The target is an Ecp2 effector protein-like domain-containing protein from Bipolaris.

Target sequence: MRFSTPVIVASLAASAVAAPTSPAPRSMLEKRLNYCGATTFINNSSGGSPWIADCQTLFDRIAGDGSWFVEPQQKRIASWGTCEFGARTVNNVITTIGNEDVRDLTRDAIARFAWQGRVGASGIVDCGPQQNVKVWWGVYHT

Starting minibinder sequence: NSFDAKDIVKNLDKMLKNFLGQELIDYIEESDNPKFKRAYRRFKRKVKKLAKEVEKEGLSKEEKYRKFMKELFKLYEKMMDELREIEKQ

Folding the sequences together gives this model.
Amino acid sequence: MRFSTPVIVASLAASAVAAPTSPAPRSMLEKRLNYCGATTFINNSSGGSPWIADCQTLFDRIAGDGSWFVEPQQKRIASWGTCEFGARTVNNVITTIGNEDVRDLTRDAIARFAWQGRVGASGIVDCGPQQNVKVWWGVYHT
Amino acid sequence: NSFDAKDIVKNLDKMLKNFLGQELIDYIEESDNPKFKRAYRRFKRKVKKLAKEVEKEGLSKEEKYRKFMKELFKLYEKMMDELREIEKQ
């Protein structure tokens, strides 16, 4: 919910859940922890996929306000044990991805695609200060 | 993308609009605090200088683009730090 806008409820017949209160307005100058926005998700879970426990450890270890450049060449952003998060730009451009983006994508991948103690995922996410550069990301075996 | 320092300098405001977003630029330029505009002007001068310096390097155009963008992000973060310091009481 920290990045959510209020949920729009379209039905008069449904009990509308009150939109969560928005986070306190942040300054235009607040230091960013996320550079990425909307993503697609592709389920890649298989017997060759990393162990969830390793991906959870990866998630726990990369908290902070750091970032990585993402380039057309595939890059290993973070890893732990069997679990690796990697990315490349779709086009021949460069952008950034932040620690919290990697954490969000890894957590959401686990939540969506956990299978037999393993998880594999990929997708396309829009990243950068204007969230206008497409990035192929993945959670996969080291 | 190929790197072209003359194009960057000629189209600096358009490039920075795409990079920073018009909302941030307006926030800086419409501020009552004149130090905001001064910081932004310094940033723009540094970006132009960066483009000219990268042009001189013995790198491929792709490597020049990568170097320019990485240094541009660093200049951006420094400007934002400066603006945050100015905004403090």

All structures here, and every gain, loss or tie, are computed rather than measured.

## Trial 1: M15L+I25L

Binder residues M15, in helix 1, and I25, in helix 2, have no lasting contact with the target. In the prediction, the M15L+I25L mutant looks like a wash. Neither leucine engages the target, which probably explains why these conservative swaps matter so little. The starting sequence remains the working design.

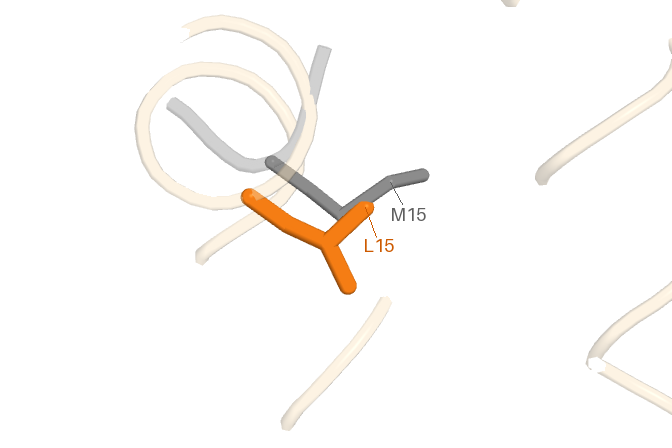
M15L, with no target residue near enough to draw; close-ups show old side chains in gray, new ones in orange and target residues in blue. Each close-up shows one of several predicted models, with close polar atoms joined by dashes; a bond that most other predictions lack is treated as absent in the text.

## Trial 2: M15L

The helix 1 swap, away from the interface, now comes alone. With M15L, the binder is predicted to grip the target about as well as before. L15 also makes no steady contact and is not kept.

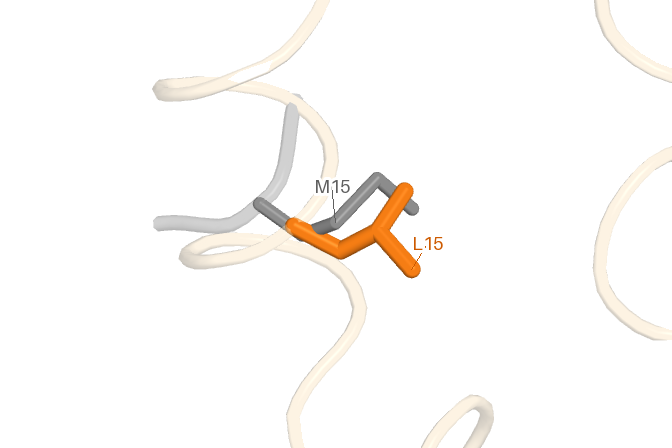
M15L, with no target residue within drawing range.

## Trial 3: R84Y

R84, late in binder helix 4, lies against target L29 and K31 and hydrogen-bonds to the L29 backbone. The computed verdict on R84Y is greatly improved binding, and it enters the working design.

Y84 gives up the hydrogen bond and rests on target L29, E30 and R32. Its ring probably covers this loop better, without bringing a positive charge near K31 and R32. Elsewhere, binder E23 reaches target M28, binder Y76 reaches target Y35, and a backbone hydrogen bond to target Q130 passes from binder L20 to N18.

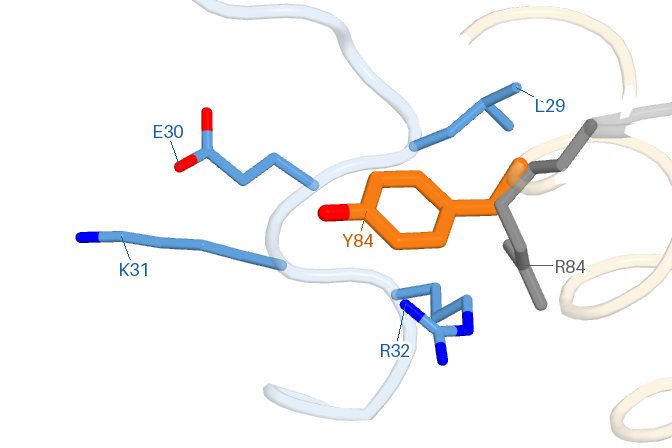
R84Y beside target L29, E30, K31 and R32.

## Trial 4: N18D+L20F

In binder helix 1, the N18 backbone hydrogen-bonds to target Q130, which L20 only grazes. N18D+L20F makes predicted binding much weaker and is dropped. D18 keeps the bond and F20 settles on target P129, but binder F19 loses P129 and binder Y84 loses target R32. The new ring may displace its neighbor, though the added charge could also be responsible.

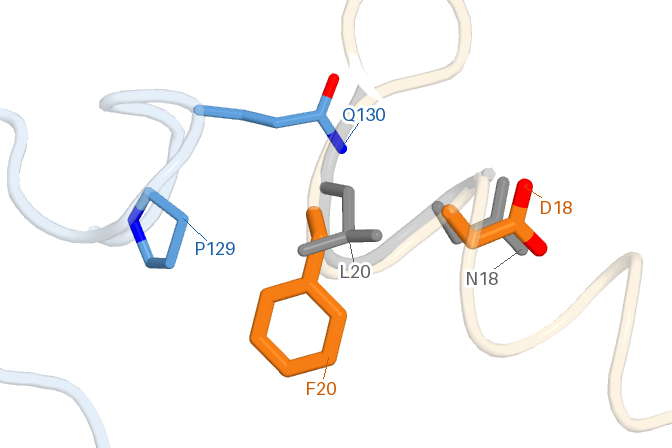
N18D+L20F with target P129 and Q130.

## Trial 5: F73H+E77L

In binder helix 4, F73 covers target F69, T95, T96 and P129. Binder E77 touches target L33 and Y35 and hydrogen-bonds to Y35 and S67. The F73H+E77L variant is modelled as a worse binder than the working design and is set aside.

H73 retains only F69 and T95, and L77 only nonpolar contact with Y35. Lost hydrogen bonds and reduced hydrophobic cover are both plausible causes.

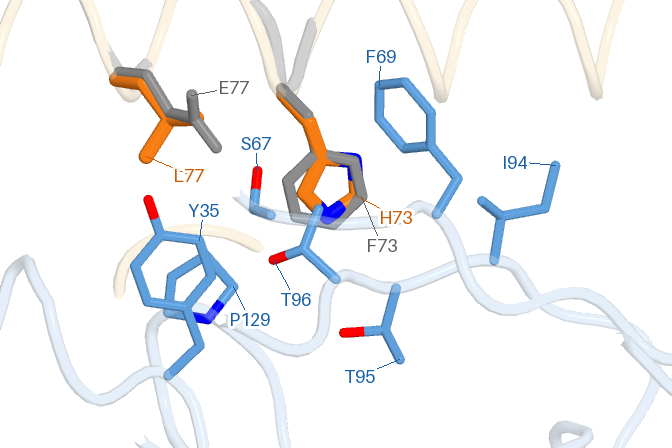
F73H+E77L among target residues including Y35, S67, F69 and T96.

## Trial 6: L20M

L20M changes the binder helix 1 leucine that brushes target Q130. Predicted verdict: a gain, so it joins R84Y in the working design. M20 only skims target P129 and Q130, and binder R66 loses its salt bridge to target E71. These contacts do not explain the improvement.

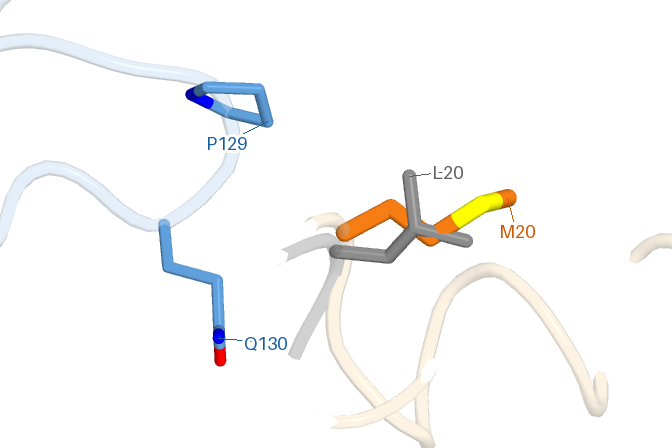
L20M near target P129 and Q130.

## Trial 7: F73I

Binder F73 now contacts target F69, I94, T95, T96 and P129. The F73I mutant looks like a tie in the prediction and is not adopted here. I73 holds F69, T95 and T96, suggesting that a smaller hydrophobe suffices on these strands. The binder's N18 backbone gains a hydrogen bond to target N132, while binder Y65 stops packing against target I94.

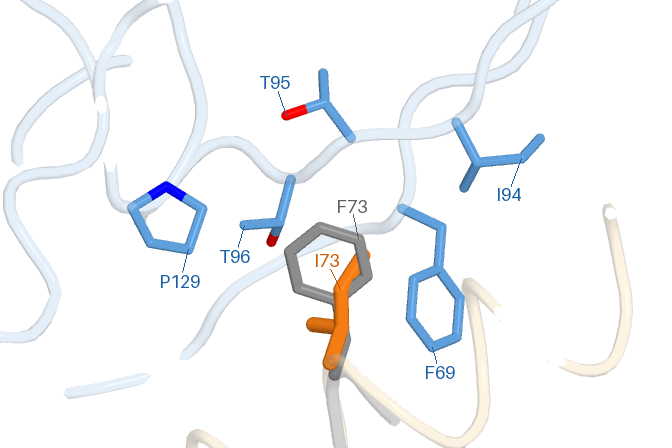
F73I facing target F69, I94, T95, T96 and P129.

## Trial 8: K88A

K88, at the end of binder helix 4, has no regular partner on the target. With K88A, the binder is expected to grip less well, so lysine stays. A88 has no partner either, but packing is lost between binder Y76 and target Y35, and between binder E77 and target L33. Any effect is presumably indirect.

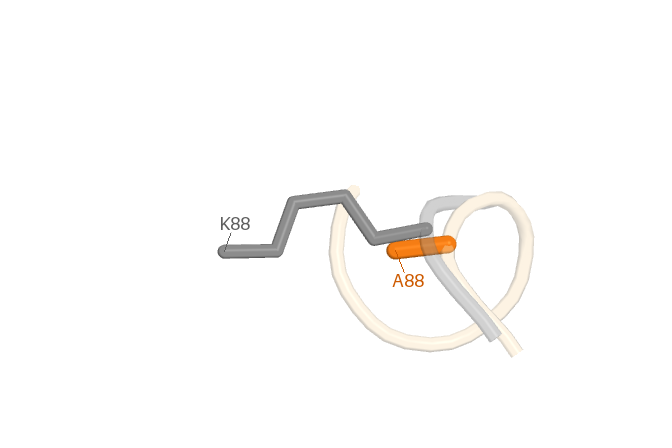
K88A, with no target residue close enough to show.

## Trial 9: F73I+Y84R

Binder F73 sits on the target patch around F69 and T95, and binder Y84 on target L29, E30 and R32. The predicted verdict on F73I+Y84R is sharply reduced binding, and neither swap is kept.

R84 resumes its contacts with target L29 and K31, I73 touches only F69 and T95, and the binder loses backbone hydrogen bonds to target Q130. Since F73I alone is neutral, removing the tyrosine is the likely cause.

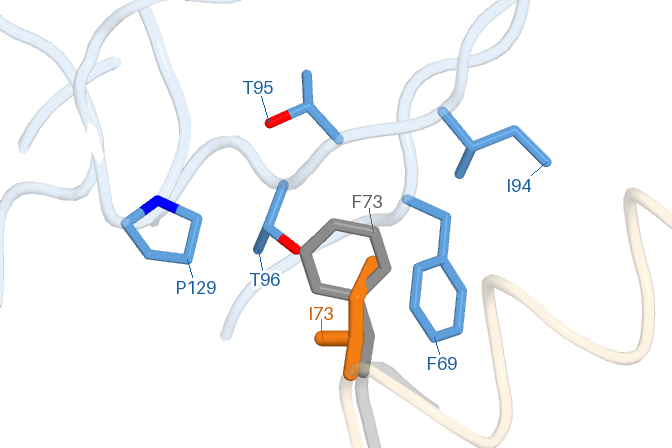
The F73I half of the pair, with target F69, I94, T95, T96 and P129.

## Trial 10: F73I+K74I

Neighbors in binder helix 4, F73 and K74 both lean on target F69. F73I+K74I makes computed binding stronger, and both swaps pass into the working design.

I73 makes the same contacts as in trial 7, and I74 lies against F69. That comparison points to K74I, at least alongside I73. A branched hydrophobe probably suits the aromatic ring better than a flexible, charged lysine.

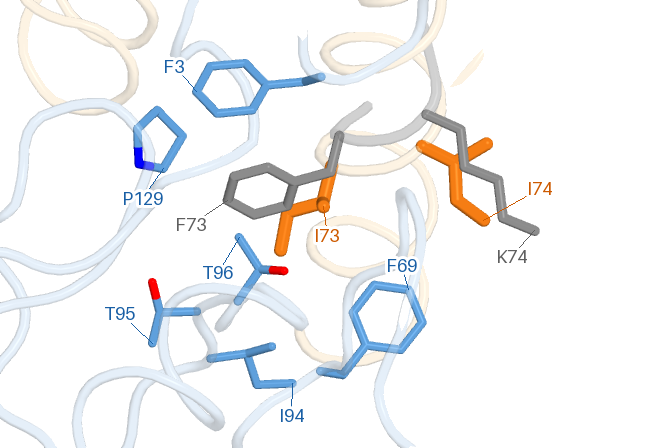
F73I+K74I with target residues including F69, T95 and T96.

## Trial 11: Y27L+E87F

Y27, in binder helix 2, rests on target M28 and L29. E87, in binder helix 4, touches L29 and hydrogen-bonds to target S27. The Y27L+E87F variant is predicted to bind far worse than the working design and is discarded. It cannot be placed reliably on the target, so its contacts are unknown and neither swap can be singled out.

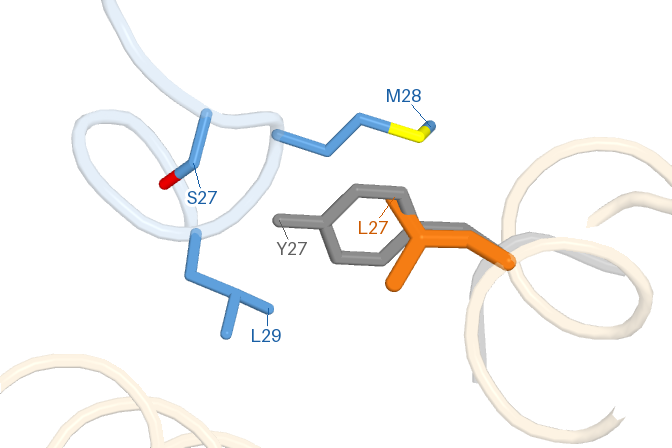
Y27L, with the variant overlaid on the earlier design's pose, beside target S27, M28 and L29.

## Trial 12: L24Y+D81G

L24Y+D81G alters binder L24, which meets target M28 from helix 2, and binder D81, which forms a salt bridge with target R32 from helix 4. Computed verdict: a large loss, leaving the working design unchanged.

Y24 stays on M28 and adds a hydrogen bond to its backbone, but G81 hardly reaches R32. The missing salt bridge, glycine's tendency to loosen helices or tyrosine's bulk could each contribute.

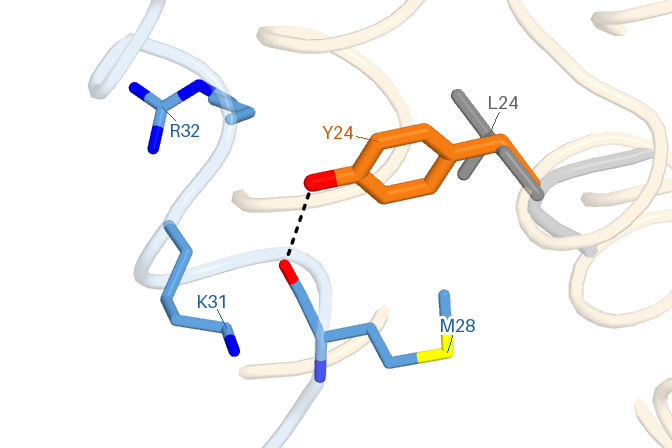
L24Y, with the old binder overlaid on the new pose, near target M28, K31 and R32.

## Trial 13: Y65F+E77D

In binder helix 4, Y65 touches target V93 and hydrogen-bonds to the target's I94 backbone, while E77 engages target L33, Y35 and S67. As modelled, the Y65F+E77D mutant looks like a big step backward and is not retained.

Lacking the hydroxyl, F65 has no steady contact. The shorter D77 keeps Y35 but misses L33 and S67. Either swap may have weakened a polar anchor.

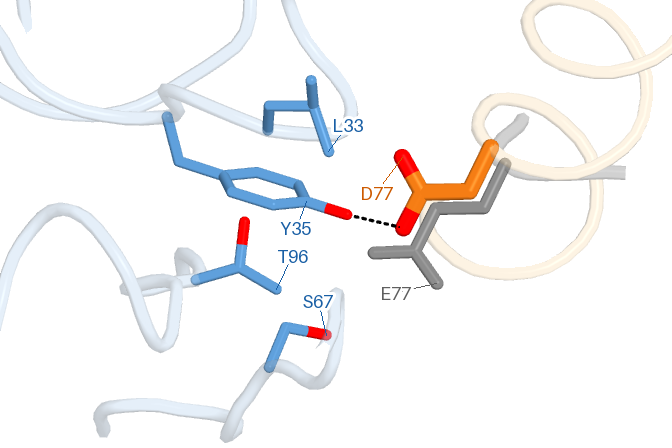
E77D with target L33, Y35, S67 and T96.

## Trial 14: K70T

K70, in binder helix 4, runs along target F69, E71 and I94 and forms a salt bridge with E71. With K70T, the binder's predicted grip is much poorer, so K70 stays. T70 reaches only F69. Lysine's length and charge both seem useful, and a restored bridge from binder R66 to target E71 does not compensate.

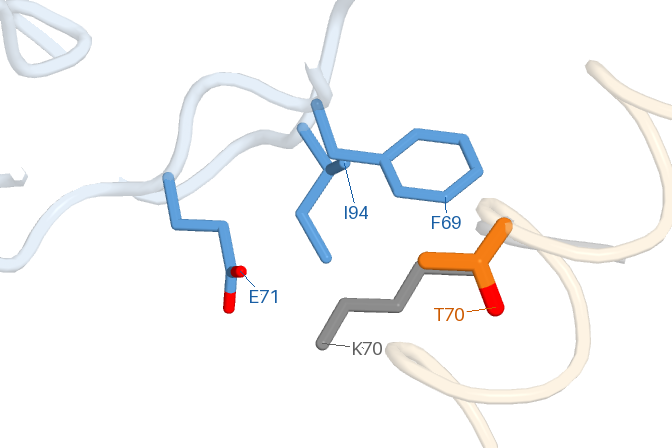
K70T opposite target F69, E71 and I94.

## Trial 15: K88R

Binder K88 still has no stable contact with the target. The verdict on K88R is essentially unchanged predicted binding, and the working design stands. R88 finds no steady partner either. Given the loss with alanine, a long, positive side chain may help indirectly.

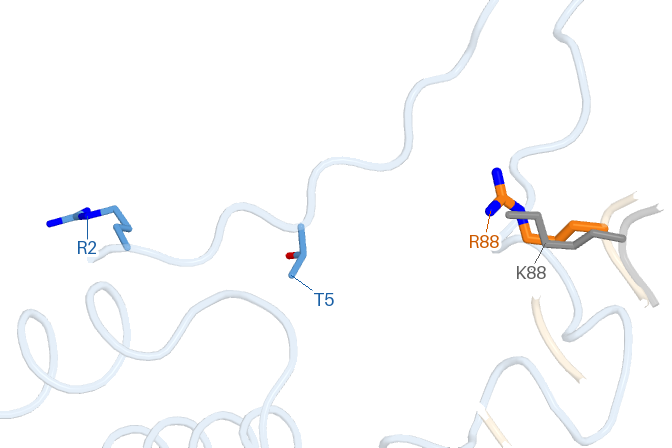
K88R with target R2 and T5.

## Trial 16: Y84R

Binder Y84, lying on target L29, E30 and R32, now reverts on its own. Y84R makes modelled binding far weaker, so tyrosine remains. R84 again touches target L29 and K31 and bonds to the L29 backbone. Binder I73 loses target T96, and binder E77 loses target L33 and its hydrogen bond to Y35, suggesting that tyrosine helps seat much of helix 4.

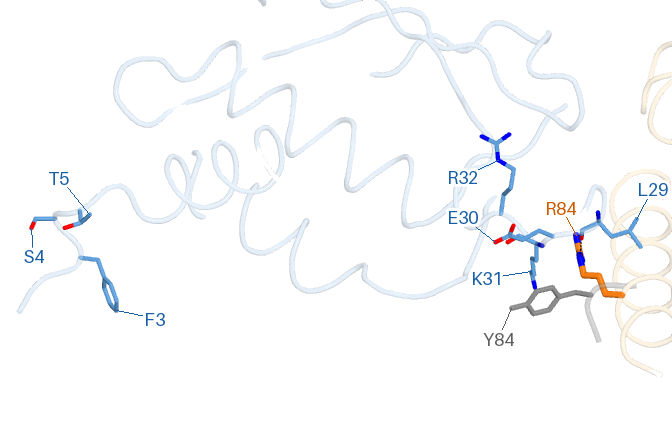
Y84R with target residues including L29, E30, K31 and R32.

## Trial 17: I73M

Binder I73 sits against target F69, T95 and T96. The I73M variant is computed to be a much worse binder than the working design and is dropped. M73 trades T96 for target P129. Histidine in trial 5 also misses T96, whereas phenylalanine and isoleucine can reach it, so that fit may matter more than hydrophobicity alone.

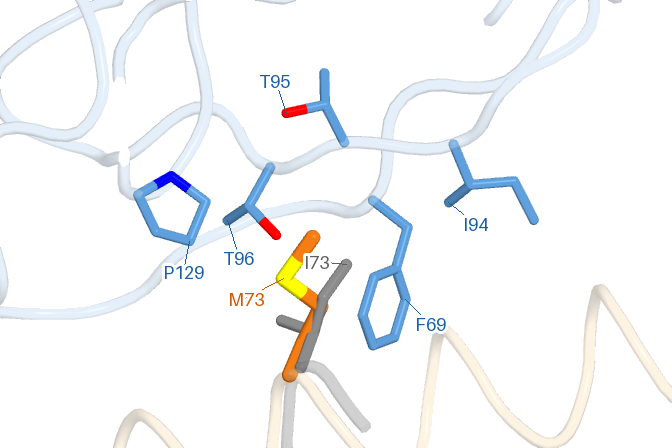
I73M against target F69, I94, T95, T96 and P129.

## Trial 18: Y27Q

Y27Q replaces the binder helix 2 ring that covers target M28 and L29. Predicted verdict: a loss, and Y27 stays. Q27 merely brushes target M28 and K31, while binder E23 loses M28 and binder F36 loses L29. Glutamine probably shelters this hydrophobic pair poorly, and a new salt bridge from binder E77 to target R32 does not make up for it.

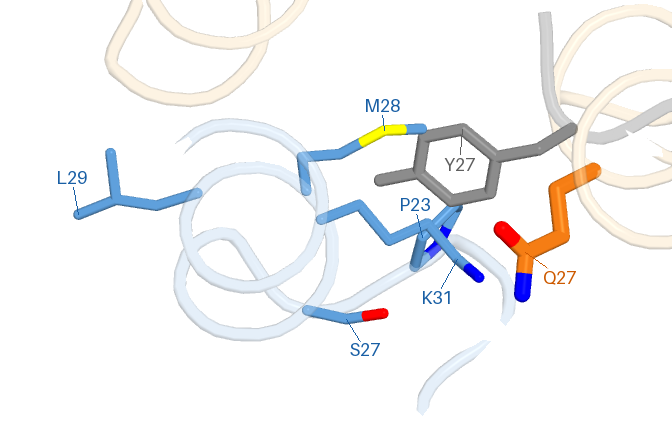
Y27Q with target P23, S27, M28, L29 and K31.

## The resulting design

The best design carries L20M+F73I+K74I+R84Y. It is predicted to bind far better than the start, with a confidently modelled interface.

Final sequence: NSFDAKDIVKNLDKMLKNFMGQELIDYIEESDNPKFKRAYRRFKRKVKKLAKEVEKEGLSKEEKYRKFMKELIILYEKMMDELYEIEKQ

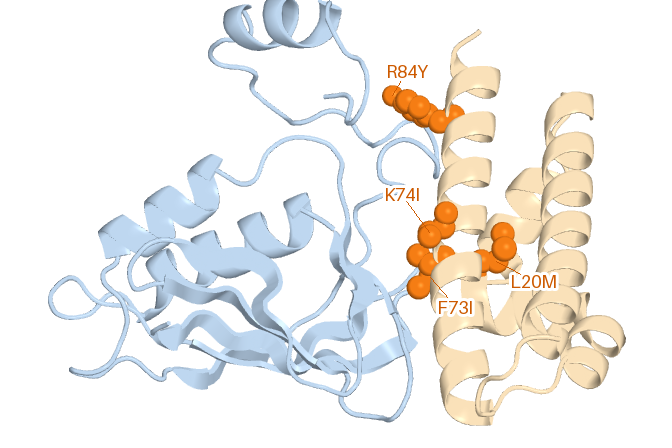
The final complex, with the target in pale blue, the binder in pale orange and side chains changed from the start as orange spheres.

## What this target wants

The predictions favor an interface carried mainly by binder helix 4. The clearest preference is tyrosine over arginine at binder position 84, against the target loop from L29 to R32. Binder L24, Y27, F36, M80 and L83 give hydrophobic cover to target M28 and L29, though only Y27 is tested alone.

Around target F69, they favor isoleucine or phenylalanine at binder position 73, reaching target T96, and isoleucine at 74, tested only with I73. Binder position 70 does better with lysine, which reaches target E71, than with threonine. At the binder's margins, methionine at 20 and a positive residue at 88 are preferred for unclear reasons.

The predictions argue against methionine at 73 and glutamine at 27. On the weaker evidence of paired swaps, they also discourage N18D+L20F and disturbing the binder's polar anchors: Y65 to target I94, E77 to target Y35 and S67, D81 to target R32, and E87 to target S27.